# Side-chain changes in a minibinder against a TcmI family cyclase

The starting design was a 91-residue minibinder with three helices and a short C-terminal loop. Its target was a TcmI family type II polyketide cyclase from Actinomycetes. All structures and binding outcomes here were computed, not measured.

Target sequence: MTSRVLMVSRMKPASAETVARLFAEHDQSDLPLKFGVTSRTLFHYQGMTLHLIQAEQEIFDNLPQLHTDPSFQHLNGRLAEHMTPLVDDWQGIRDSRAMEFYHRSWI

Starting binder: SFEEAQKKLYKRLKRGTEEILEQIDISLKKDEALENPEDMVKEIIEKLKELRKEAKKFLKKLEREYKKGNLNGEIIREFRSIAWKFAGPGF

Computed backbone of the complex, before any changes:
């Protein structure tokens, strides 16, 4: 099964280089592999970070395992200095996830 | 009604904060059992302890404000701050 996750948050454009380095360091750990991540792409647009993840499994099925992993906690703590919730009533990571309404692949 | 809305908000924020505390406690038990933790793990432990303290303090405030019938946007924003620190922009 292949899944796509698009996460949206607020970020200053000046933070983009630092955030990219944080993910590059994190992506050398075994956590992306444990969750079946096959690609990660980050975009900035109009004060928003758009974070596209492709994986071989549904990442959100194992949130407790994610949230208690030391690699996640280290990355998340450092990212929190650069990113804030997009929505005012954000109550969890599911509130950052965009709804996919179309997909087509020629591969 | 106003009272029903207050009760619903209280229960939601209480449960959300308790779930965060449960996951923090699980993480701390694992990490503190290590004999020679790396510096990264020590930093994680300290940040989790700070967040645990903040979340426990928030639960006390939530209870007090609920008993007063005084839950509003301020308490929602306080919960958001805790929840974002715990699992905000993560992977």
């Amino acid at each position: 099964m292949t899944s796509r996750v698009l996460m949206v948050s607020r970020m200053k454009p000046a933070s983009a280089e630092t955030v990219a380095r944080l993910f590059a360091e994190h992506d050398q750990s075994d956590l992306p592999l444990k969750f079946g991540v096959t690609s990660r792409t980050l975009f900035h647009y109009q004060g928003m970070t758009l974070h596209l993840i492709q994986a071989e499994q549904e990442i959100f099925d194992n949130l407790p395992q994610l949230h208690t992993d030391p690699s996640f906690q280290h990355l998340n703590g450092r990212l929190a200095e650069h990113m804030t919730p997009l929505v005012d009533d954000w109550q969890g990571i599911r509130d950052s996830r965009a709804m996919e309404f179309y997909h087509r692949s020629w591969i | 009604s106003f009272e029903e809305a207050q009760k619903k908000l209280y229960k939601r924020l209480k449960r959300g904060t308790e779930e965060i505390l449960e996951q923090i406690d699980i993480s701390l038990k694992k990490d503190e059992a290590l004999e020679n933790p790396e510096d990264m793990v020590k930093e994680i432990i300290e940040k989790l302890k700070e967040l645990r303290k903040e979340a426990k303090k928030f639960l006390k405030k939530l209870e007090r404000e609920y008993k007063k019938g005084n839950l509003n946007g301020e308490i929602i924003r306080e919960f958001r701050s805790i929840a974002w620190k715990f699992a905000g922009p993560g992977f």

Binder helices 1 and 2 met the target helix bearing Pro70, Gln73 and His74. Helix 3 lay along the target loop from Met83 to Gln91. Several binder backbone groups hydrogen-bonded to target Asn76, and the binder's terminal Phe91 rested among target Ile53, Ile59 and Leu66.

## K47F + P89F

K47F + P89F ranked worse than the start. Binder Lys47 had only grazed target Gly77, whereas loop residue Pro89 had nestled against target Asn76, Leu79, Ala80 and Met83. Phenylalanine may have been too bulky there, but no reliable pose emerged to show this.

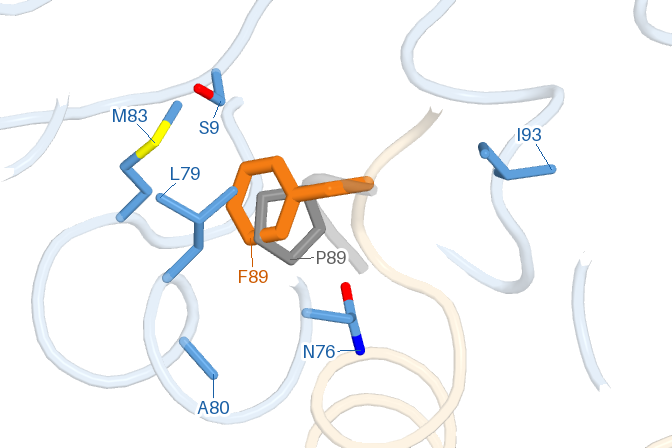
P89F near target Asn76, Leu79 and Met83, with the old side chain gray, the new one orange and target residues blue. Only one of the repeated predictions is pictured each time, with dashes for its possible hydrogen bonds; a bond that most other predictions lack is treated as absent in the text.

## F86H

F86H scored level with the start and was not kept. This helix 3 position lost its contact with target His67 but retained a backbone hydrogen bond to target Asn76, a bond that needs no particular side chain.

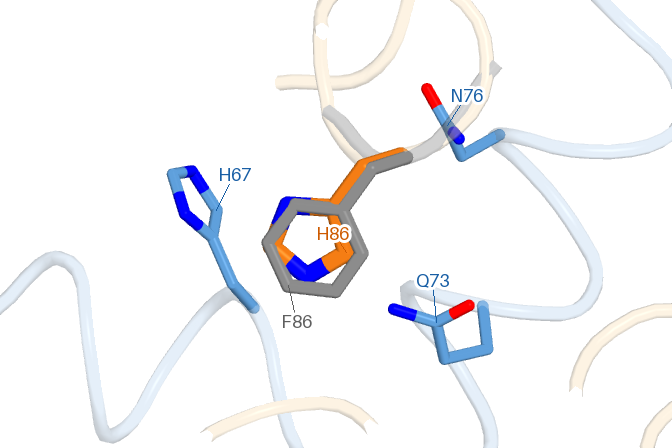
F86H beside target His67, Gln73 and Asn76.

## A87T + G90I

With A87T + G90I, the modelled interaction got weaker. Binder Ala87 had touched target His67 and Phe72, and the Gly90 backbone had bonded to target Asn76. Both replacements are β-branched and may have strained the backbone, although the candidate's placement was uncertain.

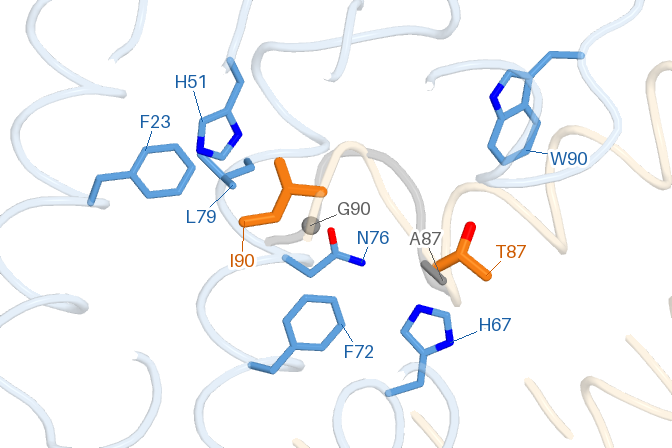
A87T and G90I among target His67, Phe72 and Asn76.

## A87N + G88Q

A87N + G88Q ranked far worse than the start. Larger polar groups replaced the alanine beside target Phe72 and the glycine bonded to target Asn76, where helix 3 gave way to the loop. Without a dependable pose, the cause remained unclear.

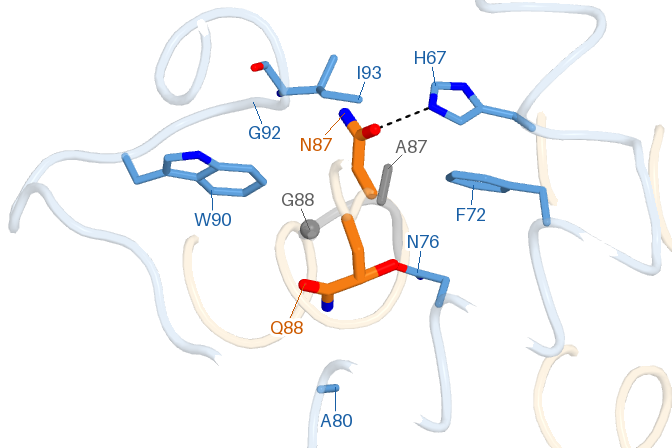
A87N and G88Q near target Phe72, Asn76 and Trp90.

## E43K + A83Q

E43K + A83Q was predicted to bind far more weakly. One mutation reversed a charge on helix 2 near target His74. The other lengthened a helix 3 side chain that had lain against target Trp90. Crowding was plausible, but the complex could not be modelled with confidence.

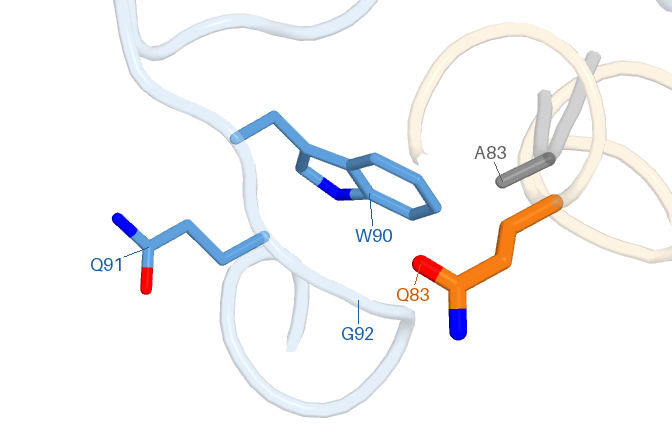
A83Q beside target Trp90, Gln91 and Gly92.

## S27T + W84T

S27T + W84T scored far below the start. Binder Ser27 had hydrogen-bonded to target Gln73, while Trp84 had spanned target Ser9, Met83, Thr84, Pro85 and Trp90 and bonded to the Met83 backbone. Threonine cannot cover an indole's area, a likely cost, though the paired change and an unreliable pose left this unproven.

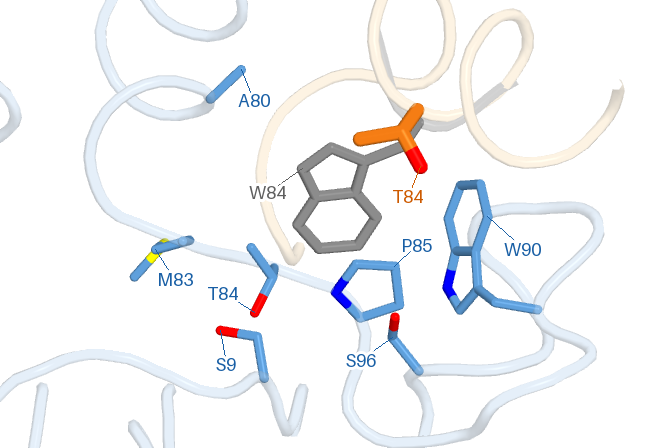
W84T laid onto the earlier design's pose, near target Met83, Pro85 and Trp90.

## Q23Y + R80S

Q23Y + R80S ranked far better and became the best design so far. On helix 1, Tyr23 lay against target Pro64, His67 and Thr68, which glutamine had only brushed. On helix 3, Ser80 gave up arginine's salt bridge to target Asp88 but hydrogen-bonded to the backbone of both Asp88 and Trp90. Binder Arg12 also gained a salt bridge to target Asp89. The broad ring, a closer fit around serine, or both could have helped.

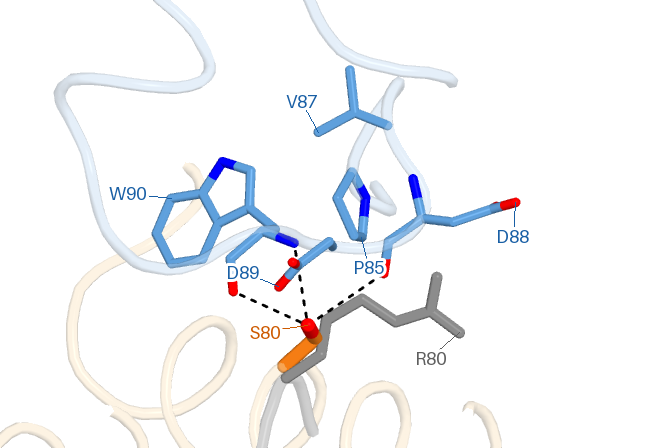
R80S beside target Asp88, Asp89 and Trp90.

## K47Y

Adding K47Y strengthened the modelled interaction, and the mutation was carried forward. Lysine on helix 2 had scarcely reached target Gly77 and Glu81, whereas tyrosine settled onto Gly77. Glycine leaves an open patch on a helix, which a flat ring probably suited. Binder Glu43 gained a hydrogen bond to target His74, although binder Lys85 and Gly88 lost theirs to Asn76.

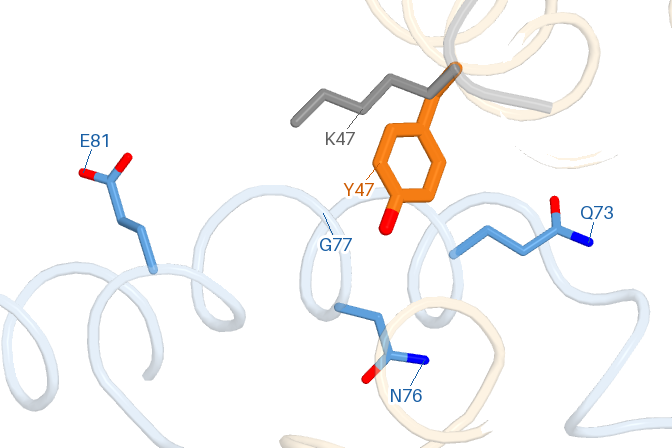
K47Y near target Gly77 and Glu81.

## F86N + P89Q

By the score, F86N + P89Q was far inferior to the best design so far. Both new residues made backbone bonds to target Asn76, but position 86 lost target His67 and position 89 lost target Ala80. Binder Arg12 also lost its salt bridge. Since F86H had been tolerated, replacing rigid proline with a polar chain beside target Leu79 and Met83 seemed the likelier cost.

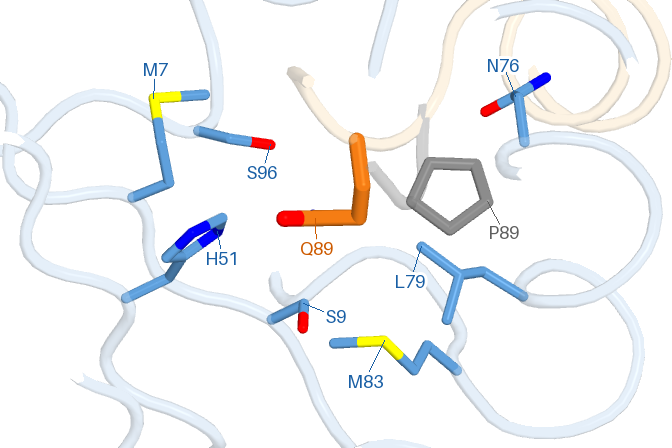
P89Q among target Asn76, Leu79 and Met83.

## I44V + A87Y

I44V + A87Y was predicted to bind more tightly, and both mutations were kept. Val44 on helix 2 preserved the contacts with target Pro70, Gln73 and His74. Binder Tyr87 exchanged alanine's contact with target Phe72 for His67, Trp90 and Gly92, adding a backbone bond to Asn76. This wider aromatic contact may explain the gain, though it was never tested alone.

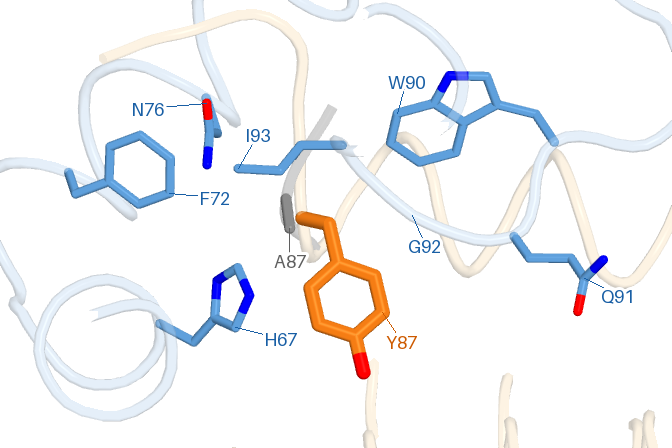
A87Y among target His67, Trp90 and Gly92.

## S27Y + W84Q

S27Y + W84Q scored below the best design so far. Binder Tyr27 traded the hydrogen bond to target Gln73 for contact with Thr68 and Pro70. Binder Gln84 still touched target Pro85 and Trp90 but lost tryptophan's other contacts, including the Met83 backbone bond. Either loss could have mattered.

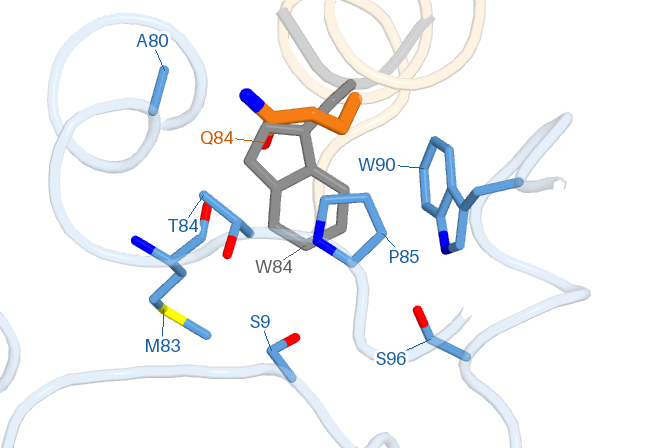
W84Q near target Met83, Pro85 and Trp90.

## V41I

V41I left the ranking essentially unchanged and was set aside. The longer side chain on helix 2 reached target Pro70 while binder Val44 lost it, so one contact apparently replaced another.

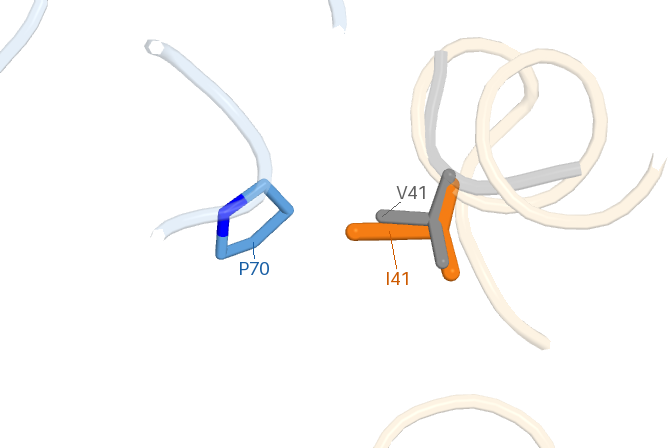
V41I beside target Pro70.

## Y23K + Y47Q

Y23K + Y47Q ranked about the same as the best design so far, which stood. Binder Lys23 hydrogen-bonded to target His67, and binder Gln47 to the backbone of target Gln73. These bonds, with a new salt bridge from binder Arg77 to target Asp88, may have offset the loss of both rings.

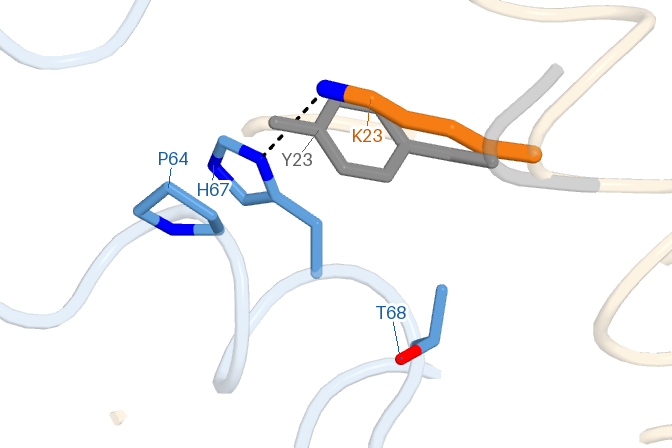
Y23K near target Pro64, His67 and Thr68.

## Y23K + F79N

Y23K + F79N made no clear difference to the score and was not adopted. Here binder Lys23 only skimmed target His67 and Thr68, and Asn79 lost phenylalanine's contact with target Gln91. The binder's Arg77 again paired with target Asp88, perhaps compensating. Neither ring appeared indispensable.

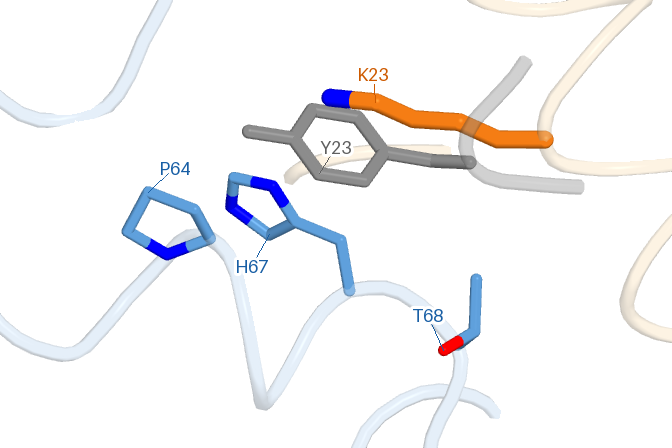
Y23K with target Pro64, His67 and Thr68.

## W84Y + G88Y

The modelled interaction weakened with W84Y + G88Y. Binder Tyr84 kept much of tryptophan's footprint but bonded to target Ser9 instead of the Met83 backbone. Binder Tyr88 reached target Met7, Met83, Trp90 and Ile93, while binder Pro89 lost Met83. The added ring may have displaced its neighbours.

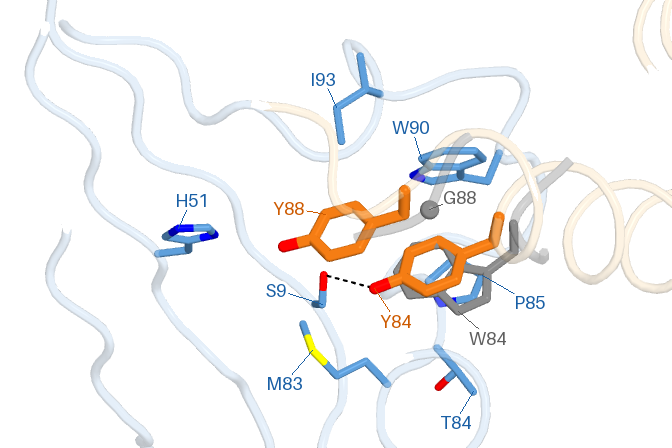
W84Y and G88Y among target Ser9, Met83, Trp90 and Ile93.

## S27N + P89L

S27N + P89L ranked worse. Binder Asn27 bonded to the backbone of target His67 rather than to Gln73, and binder Leu89 left target Leu79 and Met83 for Met7. Hydrophobicity alone did not reproduce proline's fit, though either mutation could have been responsible.

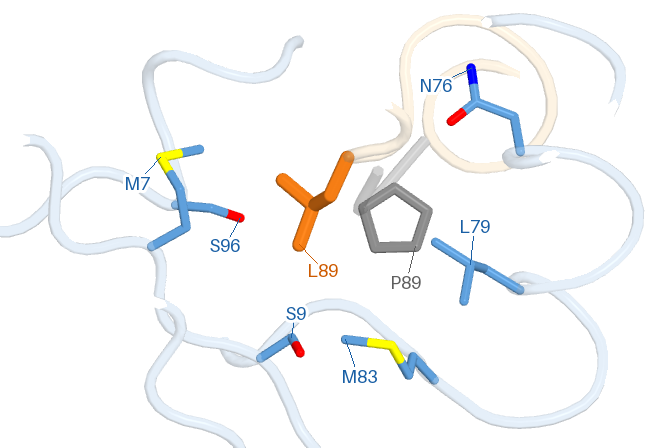
P89L near target Met7, Leu79 and Met83.

## I26K

I26K scored on a par with the best design so far and was not retained. Lysine lost the contact that isoleucine on helix 1 had made with target Thr68, suggesting that it contributed little.

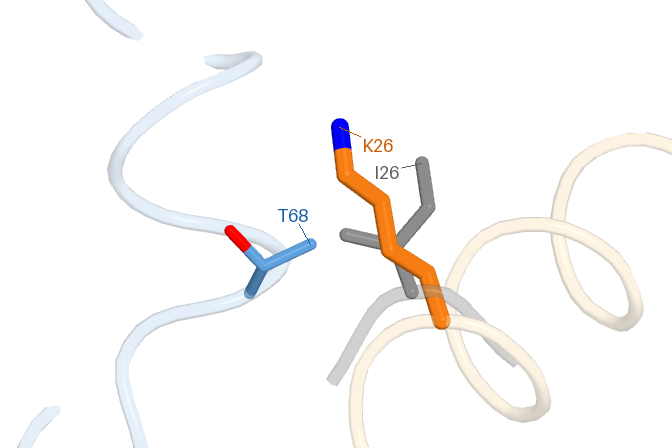
I26K beside target Thr68.

## R12L + V44L

Predicted binding was far weaker with R12L + V44L. On helix 1, leucine could form neither arginine's salt bridge to target Asp89 nor its hydrogen bond to Gln91. Binder Leu44 kept target Pro70 and Gln73 but lost His74, and neighbouring Met40 and Leu48 on helix 2 also shed contacts. Lost polar pairing and a disturbed helix fit were both plausible causes.

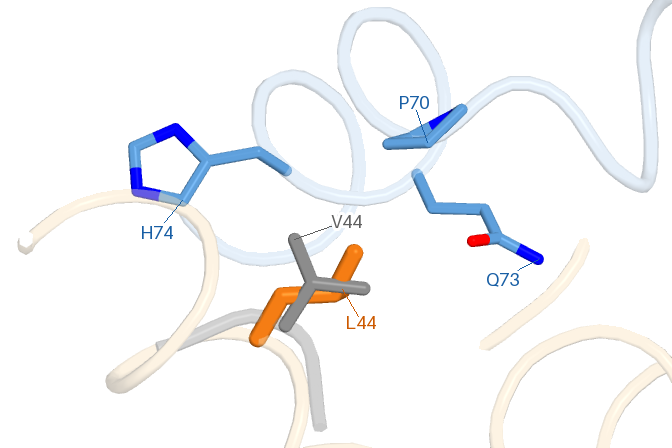
V44L near target Pro70, Gln73 and His74.

## G90Q + F91E

G90Q + F91E ranked far below the best design so far. Binder Gln90 retained the backbone bond to target Asn76. Binder Glu91 stayed against target Ile53 and Phe72 but lost Ile59, Leu66 and a backbone bond to Arg40. Placing a carboxylate in this hydrophobic pocket was probably costly.

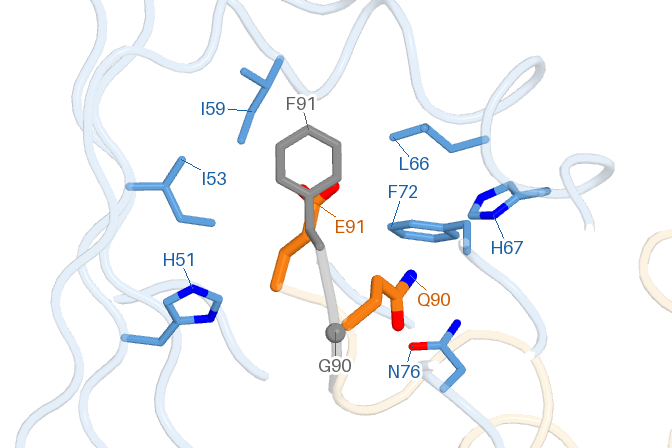
G90Q and F91E among target Ile53, Ile59, Leu66 and Phe72.

## The overall best design

The best design carried Q23Y + I44V + K47Y + R80S + A87Y and ranked far better than the start, with a confidently predicted interface.

Final binder: SFEEAQKKLYKRLKRGTEEILEYIDISLKKDEALENPEDMVKEVIEYLKELRKEAKKFLKKLEREYKKGNLNGEIIREFSSIAWKFYGPGF

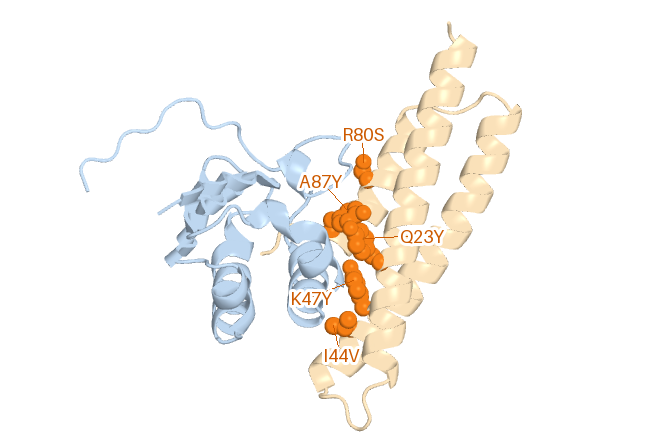
The final complex, with the target pale blue, the binder pale orange and side chains that differ from the start as orange spheres.

## What this target wants from a binder

The predictions favored an interface centred on binder helix 3 and the terminal loop: Trp84 across target Met83 to Pro85, small Ala83 and aromatic Tyr87 against target Trp90, Pro89 beside target Leu79, and hydrophobic Phe91 near target Ile53. Glycines at binder positions 88 and 90 probably helped the loop fit.

Around this core, they favored binder Arg12 opposite target Asp89, a short polar Ser80 against the target loop's backbone, Ser27 bonded to target Gln73, and compact Val44 and flat Tyr47 on the target helix. Binder positions 23, 26, 41 and 79 tolerated the alternatives tried.

Candidates ranked lower when they replaced binder Trp84, Pro89 or Arg12, enlarged Ala83 or the loop glycines, or put a charge at position 91. The predictions argued for avoiding these changes, although each came with a second mutation, so its individual cost remained an inference.